The target is a bacterial ParE-like toxin domain-containing protein: MISRTAERFRKLLADLPKETQRQAREAYAQFKKDPYYPGLHFKRVHSKRPIYAVRISREYRALGIQQDSEIIWFWVGSHTDYDNILKQLRHA

The starting nanobody, numbered sequentially along its chain: EVQLLESGGGEVQPGGSLRLSCAASGFTFSDATMSWYRQAPGKQREWVSTIKSDGSISYAESVKGRFTISRDNAKNTLYLQMSSLRAEDTAVYYCAKSYGLTIRGIYITLRYWGQGTLVTVKP

In silico complex, binder last:
């Protein structure tokens, strides 16, 4: 699976604490080696759209869209913001 | 974590004015598209106005000419100056940050909401 990041994802990441930025880089590298590594908690989070989540840390999550054996990470943020976003996505 | 805190609501007579504020934190405010929405009792939340990071502004037809949206990037604050207020403007007003992008032809729009501030225009 090809793993890429959107420009908007990179801007969001730059606003996060430096420790979280390091953890995100580590999670990205681990995802490229093995998407199913247990610590990533890689899972589909929308029933109809190919939207997936991974765990960056206890407090941070990332969202990506998968198409044609490629995933594009488009969002990263706090677990609180992630929960609110999943509510919105249920109806899209 | 994105936080949006509205203030400035209250009671006002028809024809009066109010200025709403939204204090923002947890993101780079100057890069964000910011909006006001409102929700009257028993109705769906409706869009009022948007200001983009490049300064472009849009208004709902029902408020055009009466409301002015603005932002202060140094204070991380969004404003809505409301004038010529009418009973139909009575609502809870919400600050929103919009995050939108297109990926492979798929448009994704996410919004972050404040808790709202009540505006009541007396009969």
């Amino acid at each position: 699976m090809i793993s890429r990041t959107a420009e908007r994802f990179r801007k969001l990441l730059a606003d996060l604490p430096k420790e979280t930025q390091r953890q995100a880089r580590e999670a990205y590298a681990q995802f490229k080696k093995d998407p199913y590594y247990p610590g990533l908690h890689f899972k589909r989070v929308h029933s109809k759209r190919p939207i997936y989540a991974v765990r960056i840390s206890r407090e941070y999550r990332a969202l990506g869209i998968q198409q044609d054996s490629e995933i594009i990470w488009f969002w990263v943020g706090s677990h609180t913001d992630y929960d609110n976003i999943l509510k919105q996505l249920r109806h899209a | 974590e994105v936080q949006l805190l509205e203030s400035g609501g209250g009671e006002v007579q028809p024809g009066g004015s109010l200025r709403l504020s939204c204090a923002a934190s947890g993101f780079t405010f100057s890069d964000a598209t910011m909006s006001w929405y409102r929700q009257a009792p028993g109705k769906q939340r409706e869009w009022v106005s948007t200001i983009k990071s490049d300064g472009s502004i849009s208004y709902a037809e029902s408020v055009k000419g009466r409301f002015t949206i603005s932002r202060d990037n140094a204070k991380n604050t969004l404003y809505l100056q409301m004038s010529s207020l009418r009973a139909e403007d009575t609502a809870v007003y919400y600050c929103a940050k919009s995050y939108g992008l297109t990926i492979r032809g798929i448009y994704i729009t996410l919004r972050y909401w404040g808790q709202g501030t009540l505006v009541t225009v007396k009969p």

All structures here are modeled, so read every effect on binding as a prediction, not a measurement.

The first design, p.Tyr107Leu + p.Leu110Arg in CDR3, is predicted to be severely damaging. In the starting parent sequence, binder Tyr107 grazes target Arg49, while Leu110 rests against target Phe74, Trp75 and Ile85. The variant cannot be placed reliably, but a charged arginine probably suits that hydrophobic patch poorly.

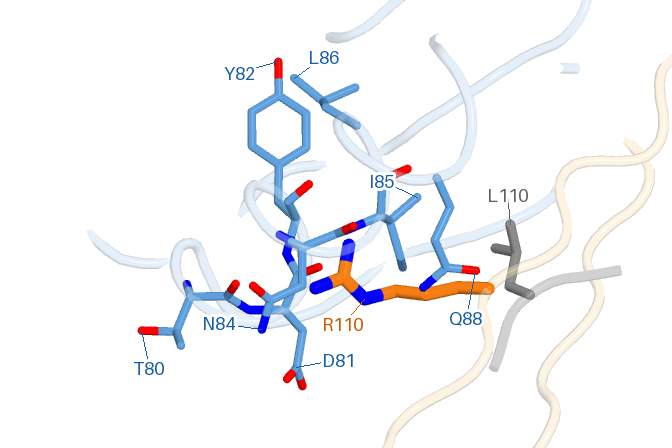
p.Leu110Arg is overlaid on the parent pose near target Ile85 and Gln88, with the old side chain gray, the new one orange and target residues blue. Dashes in these pictures mark polar contacts in a single prediction; the text counts only contacts that most of the models share.

With p.Tyr99Gly + p.Gly100Trp, also in CDR3, predicted affinity is lower. Binder Tyr99 lies against target Arg8, Leu12 and Trp75 and hydrogen-bonds to the Phe74 backbone, while the backbone of binder Gly100 bonds to target Arg8. The new arrangement is uncertain, but an aromatic ring one position along apparently cannot replace the original.

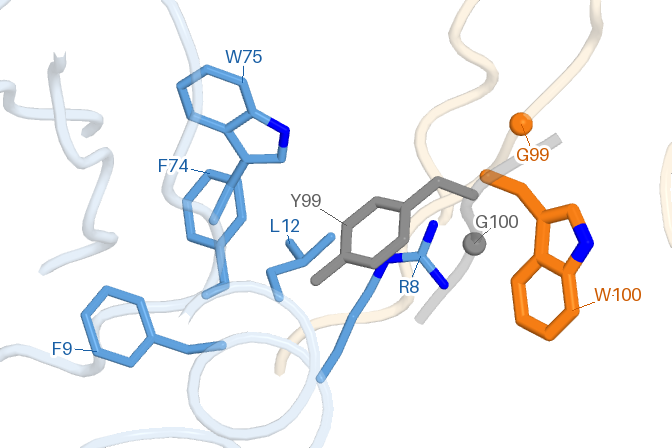
p.Tyr99Gly + p.Gly100Trp is shown with target Arg8, Leu12, Phe74 and Trp75.

The pair p.Tyr99Phe + p.Arg111Pro is predicted to destabilize the complex. Phenylalanine lacks the hydroxyl that reaches target Phe74, and proline may disturb the backbone hydrogen bond from CDR3 residue 111 to target Gln88. Without a dependable model, neither explanation is established.

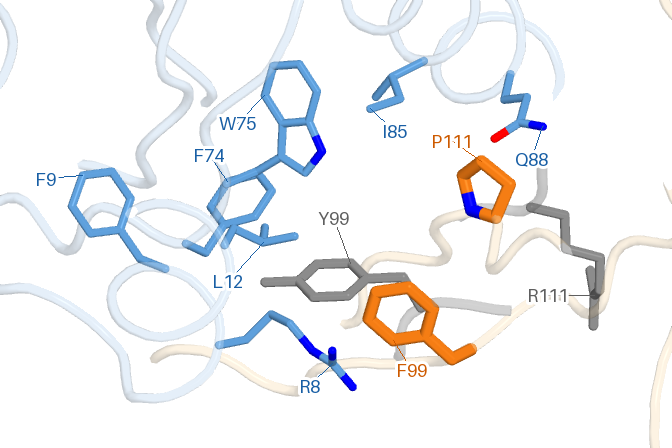
p.Tyr99Phe + p.Arg111Pro is shown with target Phe74, Trp75 and Gln88.

For p.Thr28Tyr + p.Leu110His, the predicted effect is negative. Thr28, in CDR1, has no consistent target contact in the parent sequence. The variant's placement is unresolved, though a polar side chain at 110 again seems a poor match for target Phe74, Trp75 and Ile85.

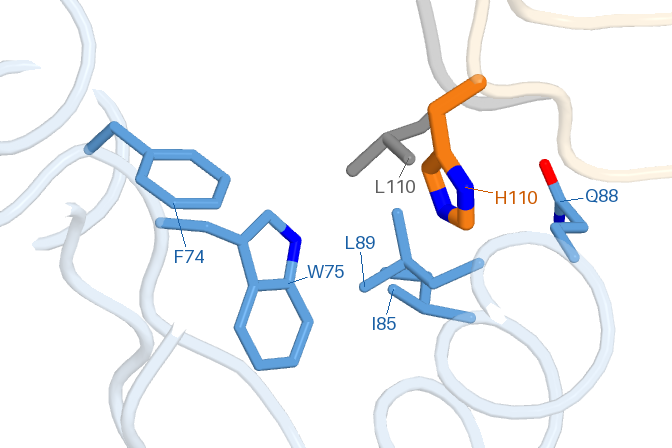
p.Leu110His is overlaid on the parent pose beside target Phe74, Trp75 and Ile85.

Combining p.Tyr99Phe + p.Arg104Ser lowers predicted affinity. Arg104, in CDR3, forms a salt bridge with target Glu70 and leans on Gln67 and Ile72, although it also sits near the like-charged target Arg4. Serine's lack of charge and reach may explain the result, but its contacts cannot be modeled with confidence.

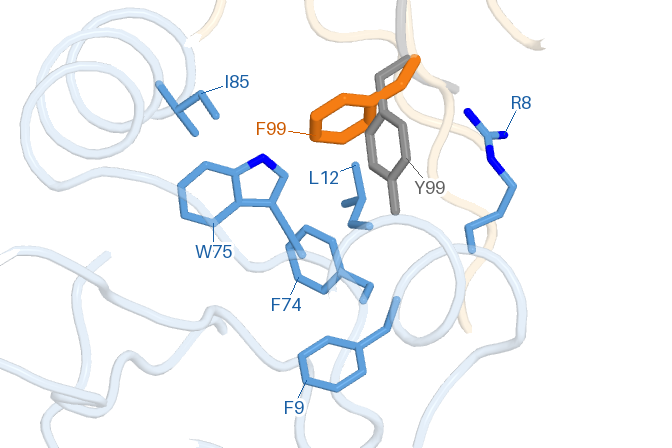
p.Tyr99Phe is overlaid on the parent pose beside target Arg8, Leu12 and Trp75.

The design p.Tyr99Phe + p.Tyr107Arg is predicted to be advantageous and becomes the parent sequence. Binder Phe99 keeps its contacts with target Arg8, Leu12 and Trp75, trading the hydrogen bond to Phe74 for packing against it. Binder Arg107 makes a backbone hydrogen bond to target Arg49, which tyrosine only brushed. The hydroxyl at 99 thus looks dispensable, casting suspicion on the proline and serine that accompanied Phe99 earlier.

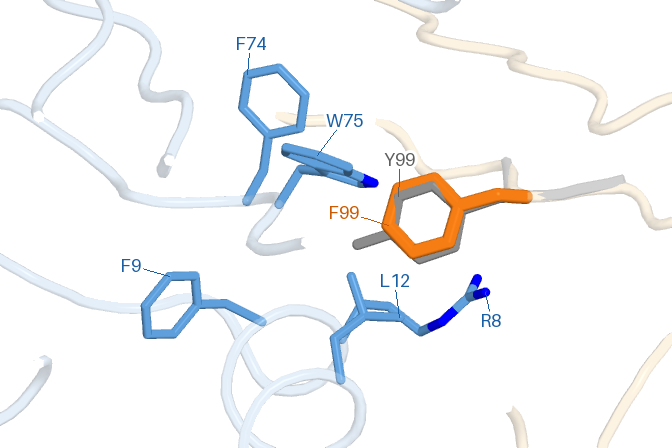
p.Tyr99Phe is shown among target Arg8, Leu12, Phe74 and Trp75.

Next, p.Ile108Leu + p.Arg111Ile is predicted to be damaging. At CDR3 position 108, leucine keeps isoleucine's contact with target Phe74 but loses Ile65, while binder residue 111 retains its backbone bond to target Gln88. Binder Ile106 gains target Pro50, but Leu101 and Ile103 lose target Arg8 and Phe74, respectively. Moving a side-chain branch may be enough to unsettle the loop.

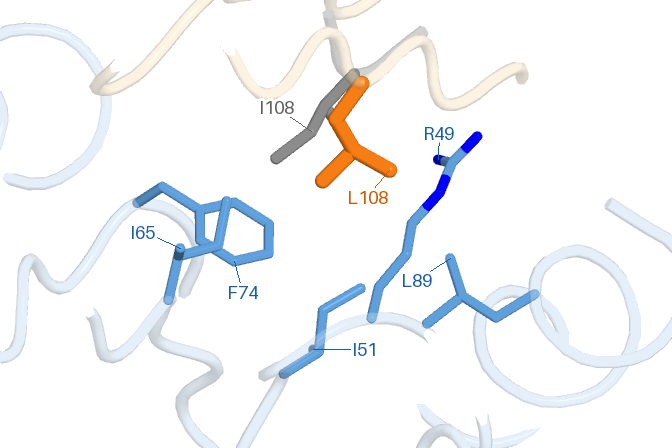
p.Ile108Leu is shown with target Ile65 and Phe74.

With p.Ile108Leu + p.Arg111Gly, predicted affinity is much lower, and no reliable binding geometry emerges. This design differs from the previous one only at 111, which points to glycine for the extra loss. Although that position bonds to target Gln88 through its backbone, glycine may leave it too flexible.

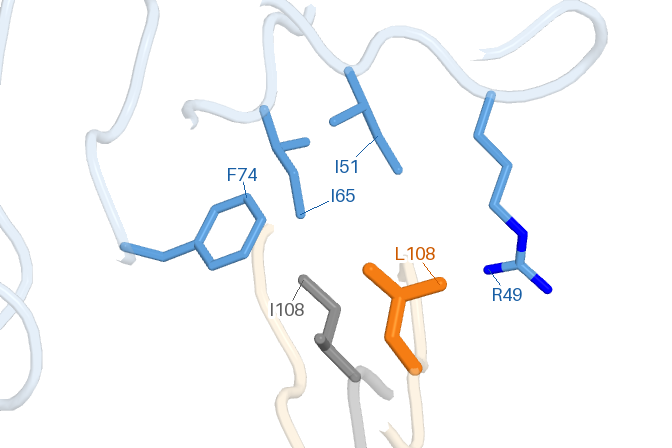
p.Ile108Leu is shown with target Arg49, Ile51, Ile65 and Phe74.

The substitutions p.Ile106Trp + p.Ile108Tyr are predicted to destabilize the complex. In CDR3, Trp106 keeps target Ile65 and adds Arg49, Ile51 and Leu89. Binder Tyr108 leaves target Ile65 and Phe74 for Gln88, Leu89 and Ala92, hydrogen-bonding to the Gln88 backbone. Meanwhile, binder Leu101 loses target Arg8, and Arg107 its bond to target Arg49. The large rings seem to buy new contacts at the expense of more useful ones.

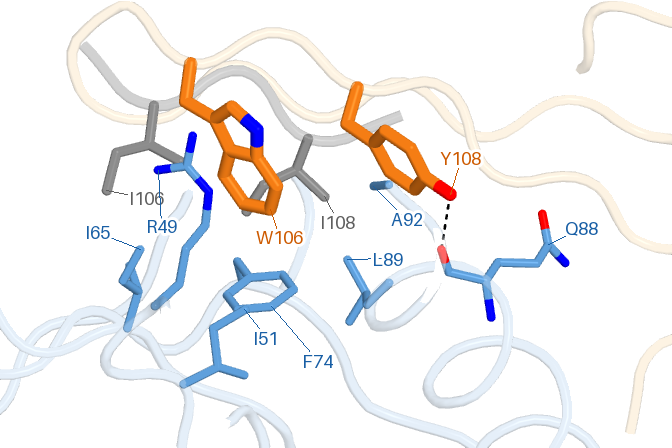
p.Ile106Trp + p.Ile108Tyr is shown with target Ile65, Phe74, Gln88 and Leu89.

For p.Thr109Asn + p.Leu110Val, the predicted effect is strongly positive, and both substitutions enter the parent sequence. In CDR3, Thr109 skims target Gln88, whereas Asn109 has no lasting contact. Leu110 by now touches only target Ile85, but Val110 also reaches Gln88 and Leu89. Binder Ile106 gains target Pro50, and Ile108 gains target Leu89. A compact hydrophobic residue may seat the loop better, although asparagine could contribute by shaping it.

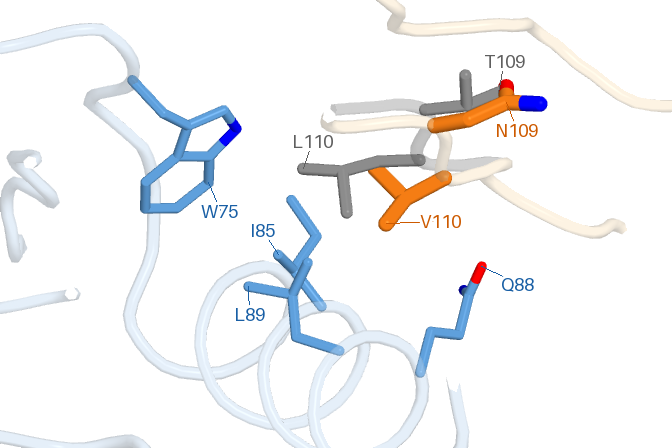
p.Thr109Asn + p.Leu110Val is shown with target Ile85, Gln88 and Leu89.

Adding p.Ile106His + p.Arg111Ile is predicted to stabilize the complex, and this design becomes the parent sequence. Binder His106 preserves contact with target Pro50 and Ile65 and adds a hydrogen bond to Gln67, while Ile111 keeps the backbone bond to target Gln88. Binder Arg104 gains a salt bridge to target Asp68. These polar gains may outweigh the contacts lost between Phe99 and target Phe74, and from Gly100 and Leu101 to target Arg8.

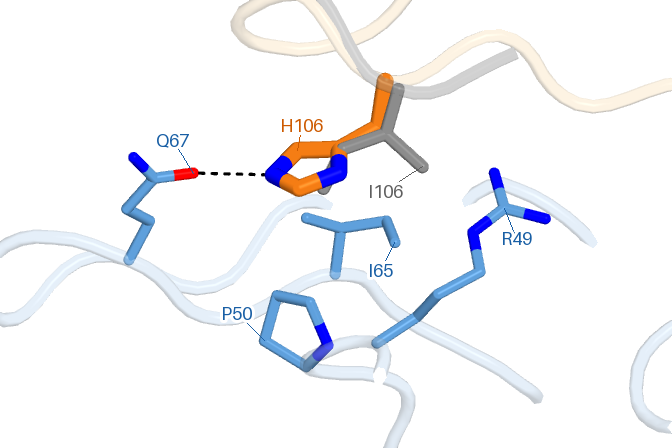
p.Ile106His is shown with target Pro50, Ile65 and Gln67.

The pair p.Phe99His + p.Leu101Phe is predicted to be highly damaging. Binder His99 retains target Arg8 but loses Leu12 and Trp75. In CDR3, Phe101 presses on target Arg8 and Phe74, which leucine only grazed, yet binder Ile103 loses target Ile65 and His106 its bond to target Gln67. A smaller, more polar ring at 99 probably covers this hydrophobic surface poorly.

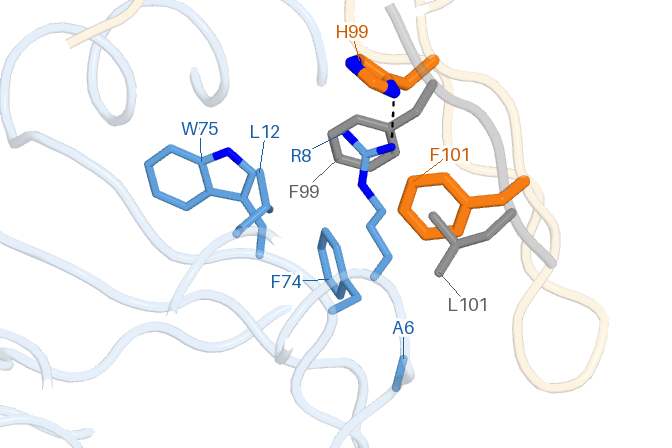
p.Phe99His + p.Leu101Phe is shown with target Arg8, Leu12, Phe74 and Trp75.

After p.His106Met + p.Tyr112Asn, predicted affinity is far lower. Binder Met106 touches target Arg49, Pro50 and Ile65 but forfeits the Gln67 hydrogen bond. Tyr112, in CDR3, bonds to target Trp75 and lies against Asp81 and Ile85, whereas asparagine scarcely reaches Asp81 and Asn84. The salt bridge to target Asp68 also disappears, so several losses could contribute.

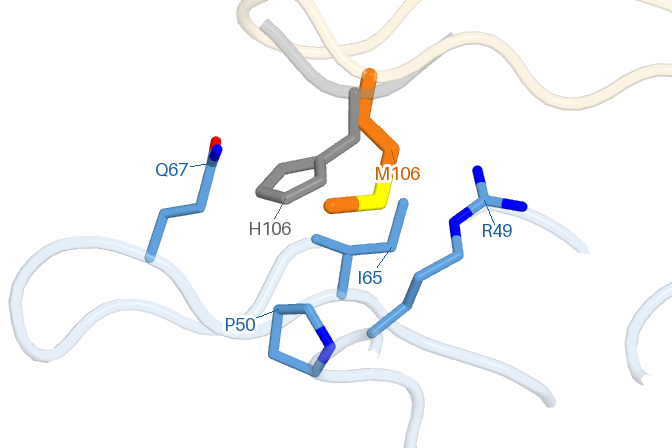
p.His106Met is shown with target Arg49, Pro50, Ile65 and Gln67.

Introducing p.Thr28Asn + p.Leu101Trp has a strongly negative predicted effect. In the current parent sequence, Thr28 hydrogen-bonds to target Asp15 through both backbone and side chain, while asparagine makes only glancing contact. Binder Trp101 engages target Arg8, Phe74 and Trp75 and bonds to the Phe74 backbone. That apparently cannot offset losing the bonds to target Asp15 and the salt bridge to Asp68.

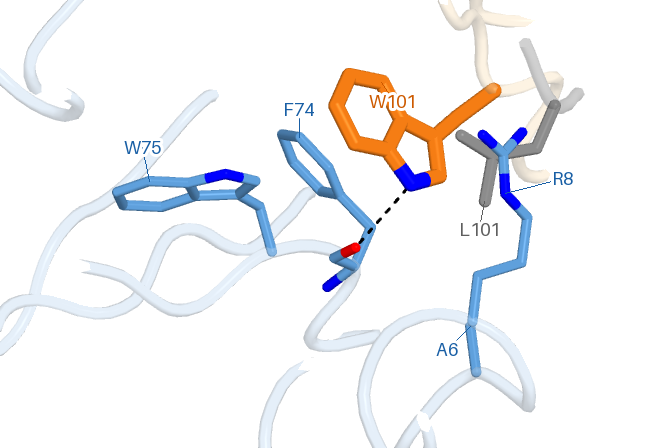
p.Leu101Trp is shown with target Arg8, Phe74 and Trp75.

The design p.Phe27Asn + p.Ile108Tyr is predicted to destabilize the complex greatly. Phe27, in CDR1, hardly meets target Asp15 but may support its own loop, and binder Ile108 sits on target Phe74. The variant's structure is too uncertain to explain the loss, though tyrosine at 108 may again be too bulky.

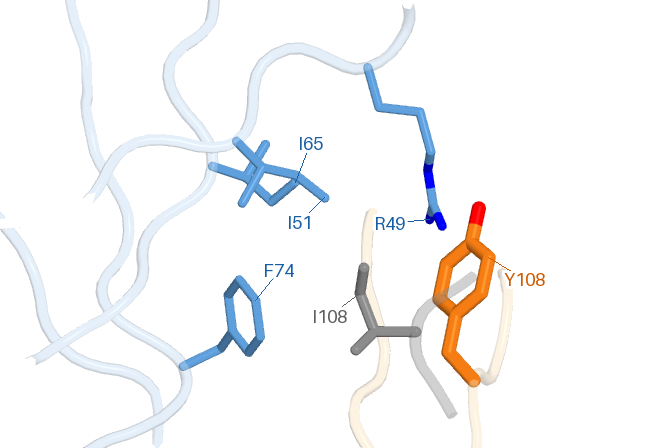
p.Ile108Tyr is overlaid on the parent pose beside target Ile65 and Phe74.

With p.Ile103Val + p.His106Phe, predicted affinity is sharply lower. In CDR3, the shorter Val103 holds target Ile65 and Ile72 but loses Phe74. Binder Phe106 keeps target Pro50 and Ile65 but cannot bond to Gln67, and the Asp68 salt bridge is lost. Contacts regained by binder residues 99 to 101 do not appear to compensate.

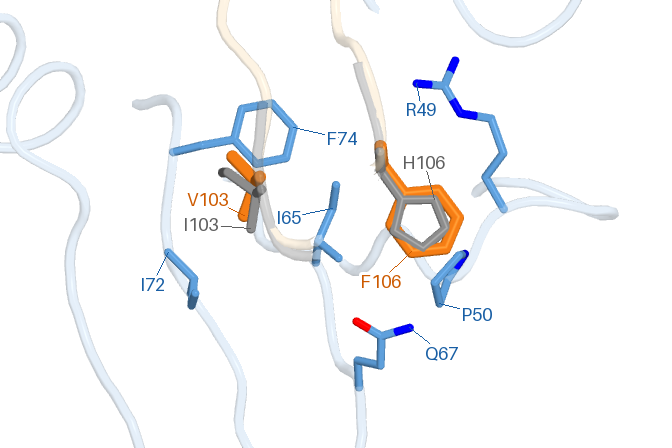
p.Ile103Val + p.His106Phe is shown with target Ile65, Gln67, Ile72 and Phe74.

The best design carries p.Tyr99Phe + p.Ile106His + p.Tyr107Arg + p.Thr109Asn + p.Leu110Val + p.Arg111Ile. Its interface is confidently modeled, and its predicted affinity is much higher than that of the starting nanobody.

Its sequence is: EVQLLESGGGEVQPGGSLRLSCAASGFTFSDATMSWYRQAPGKQREWVSTIKSDGSISYAESVKGRFTISRDNAKNTLYLQMSSLRAEDTAVYYCAKSFGLTIRGHRINVIYWGQGTLVTVKP

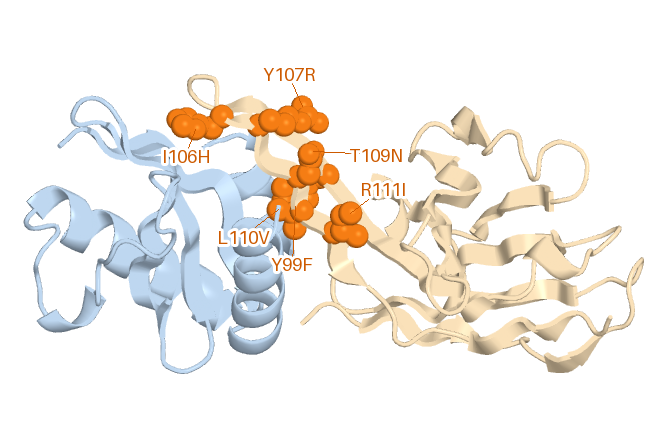
The whole final complex shows the target in pale blue and the binder in pale orange, with side chains that differ from the start as orange spheres.

Against this target, the predictions favor a CDR3 with closely fitted hydrophobic side chains. They call for phenylalanine at 99 against target Arg8, Leu12 and Trp75, isoleucines at 103 and 108 around target Phe74, and a compact valine at 110 on target Ile85. Polar contacts complete the fit: binder Arg104 pairs with target Asp68 and Glu70, and binder Thr28, His106 and Tyr112 hydrogen-bond to target Asp15, Gln67 and Trp75, respectively. Binder positions 107 and 111 contribute through their backbones.

Because the substitutions come in pairs, most single-position preferences remain inferences. The predictions argue against polar residues at 110, glycine or histidine at 99, glycine or proline at 111, and shorter side chains at 103, 104 or 112. They also disfavor large aromatics at 101, 106 and 108, where added contacts come with losses elsewhere.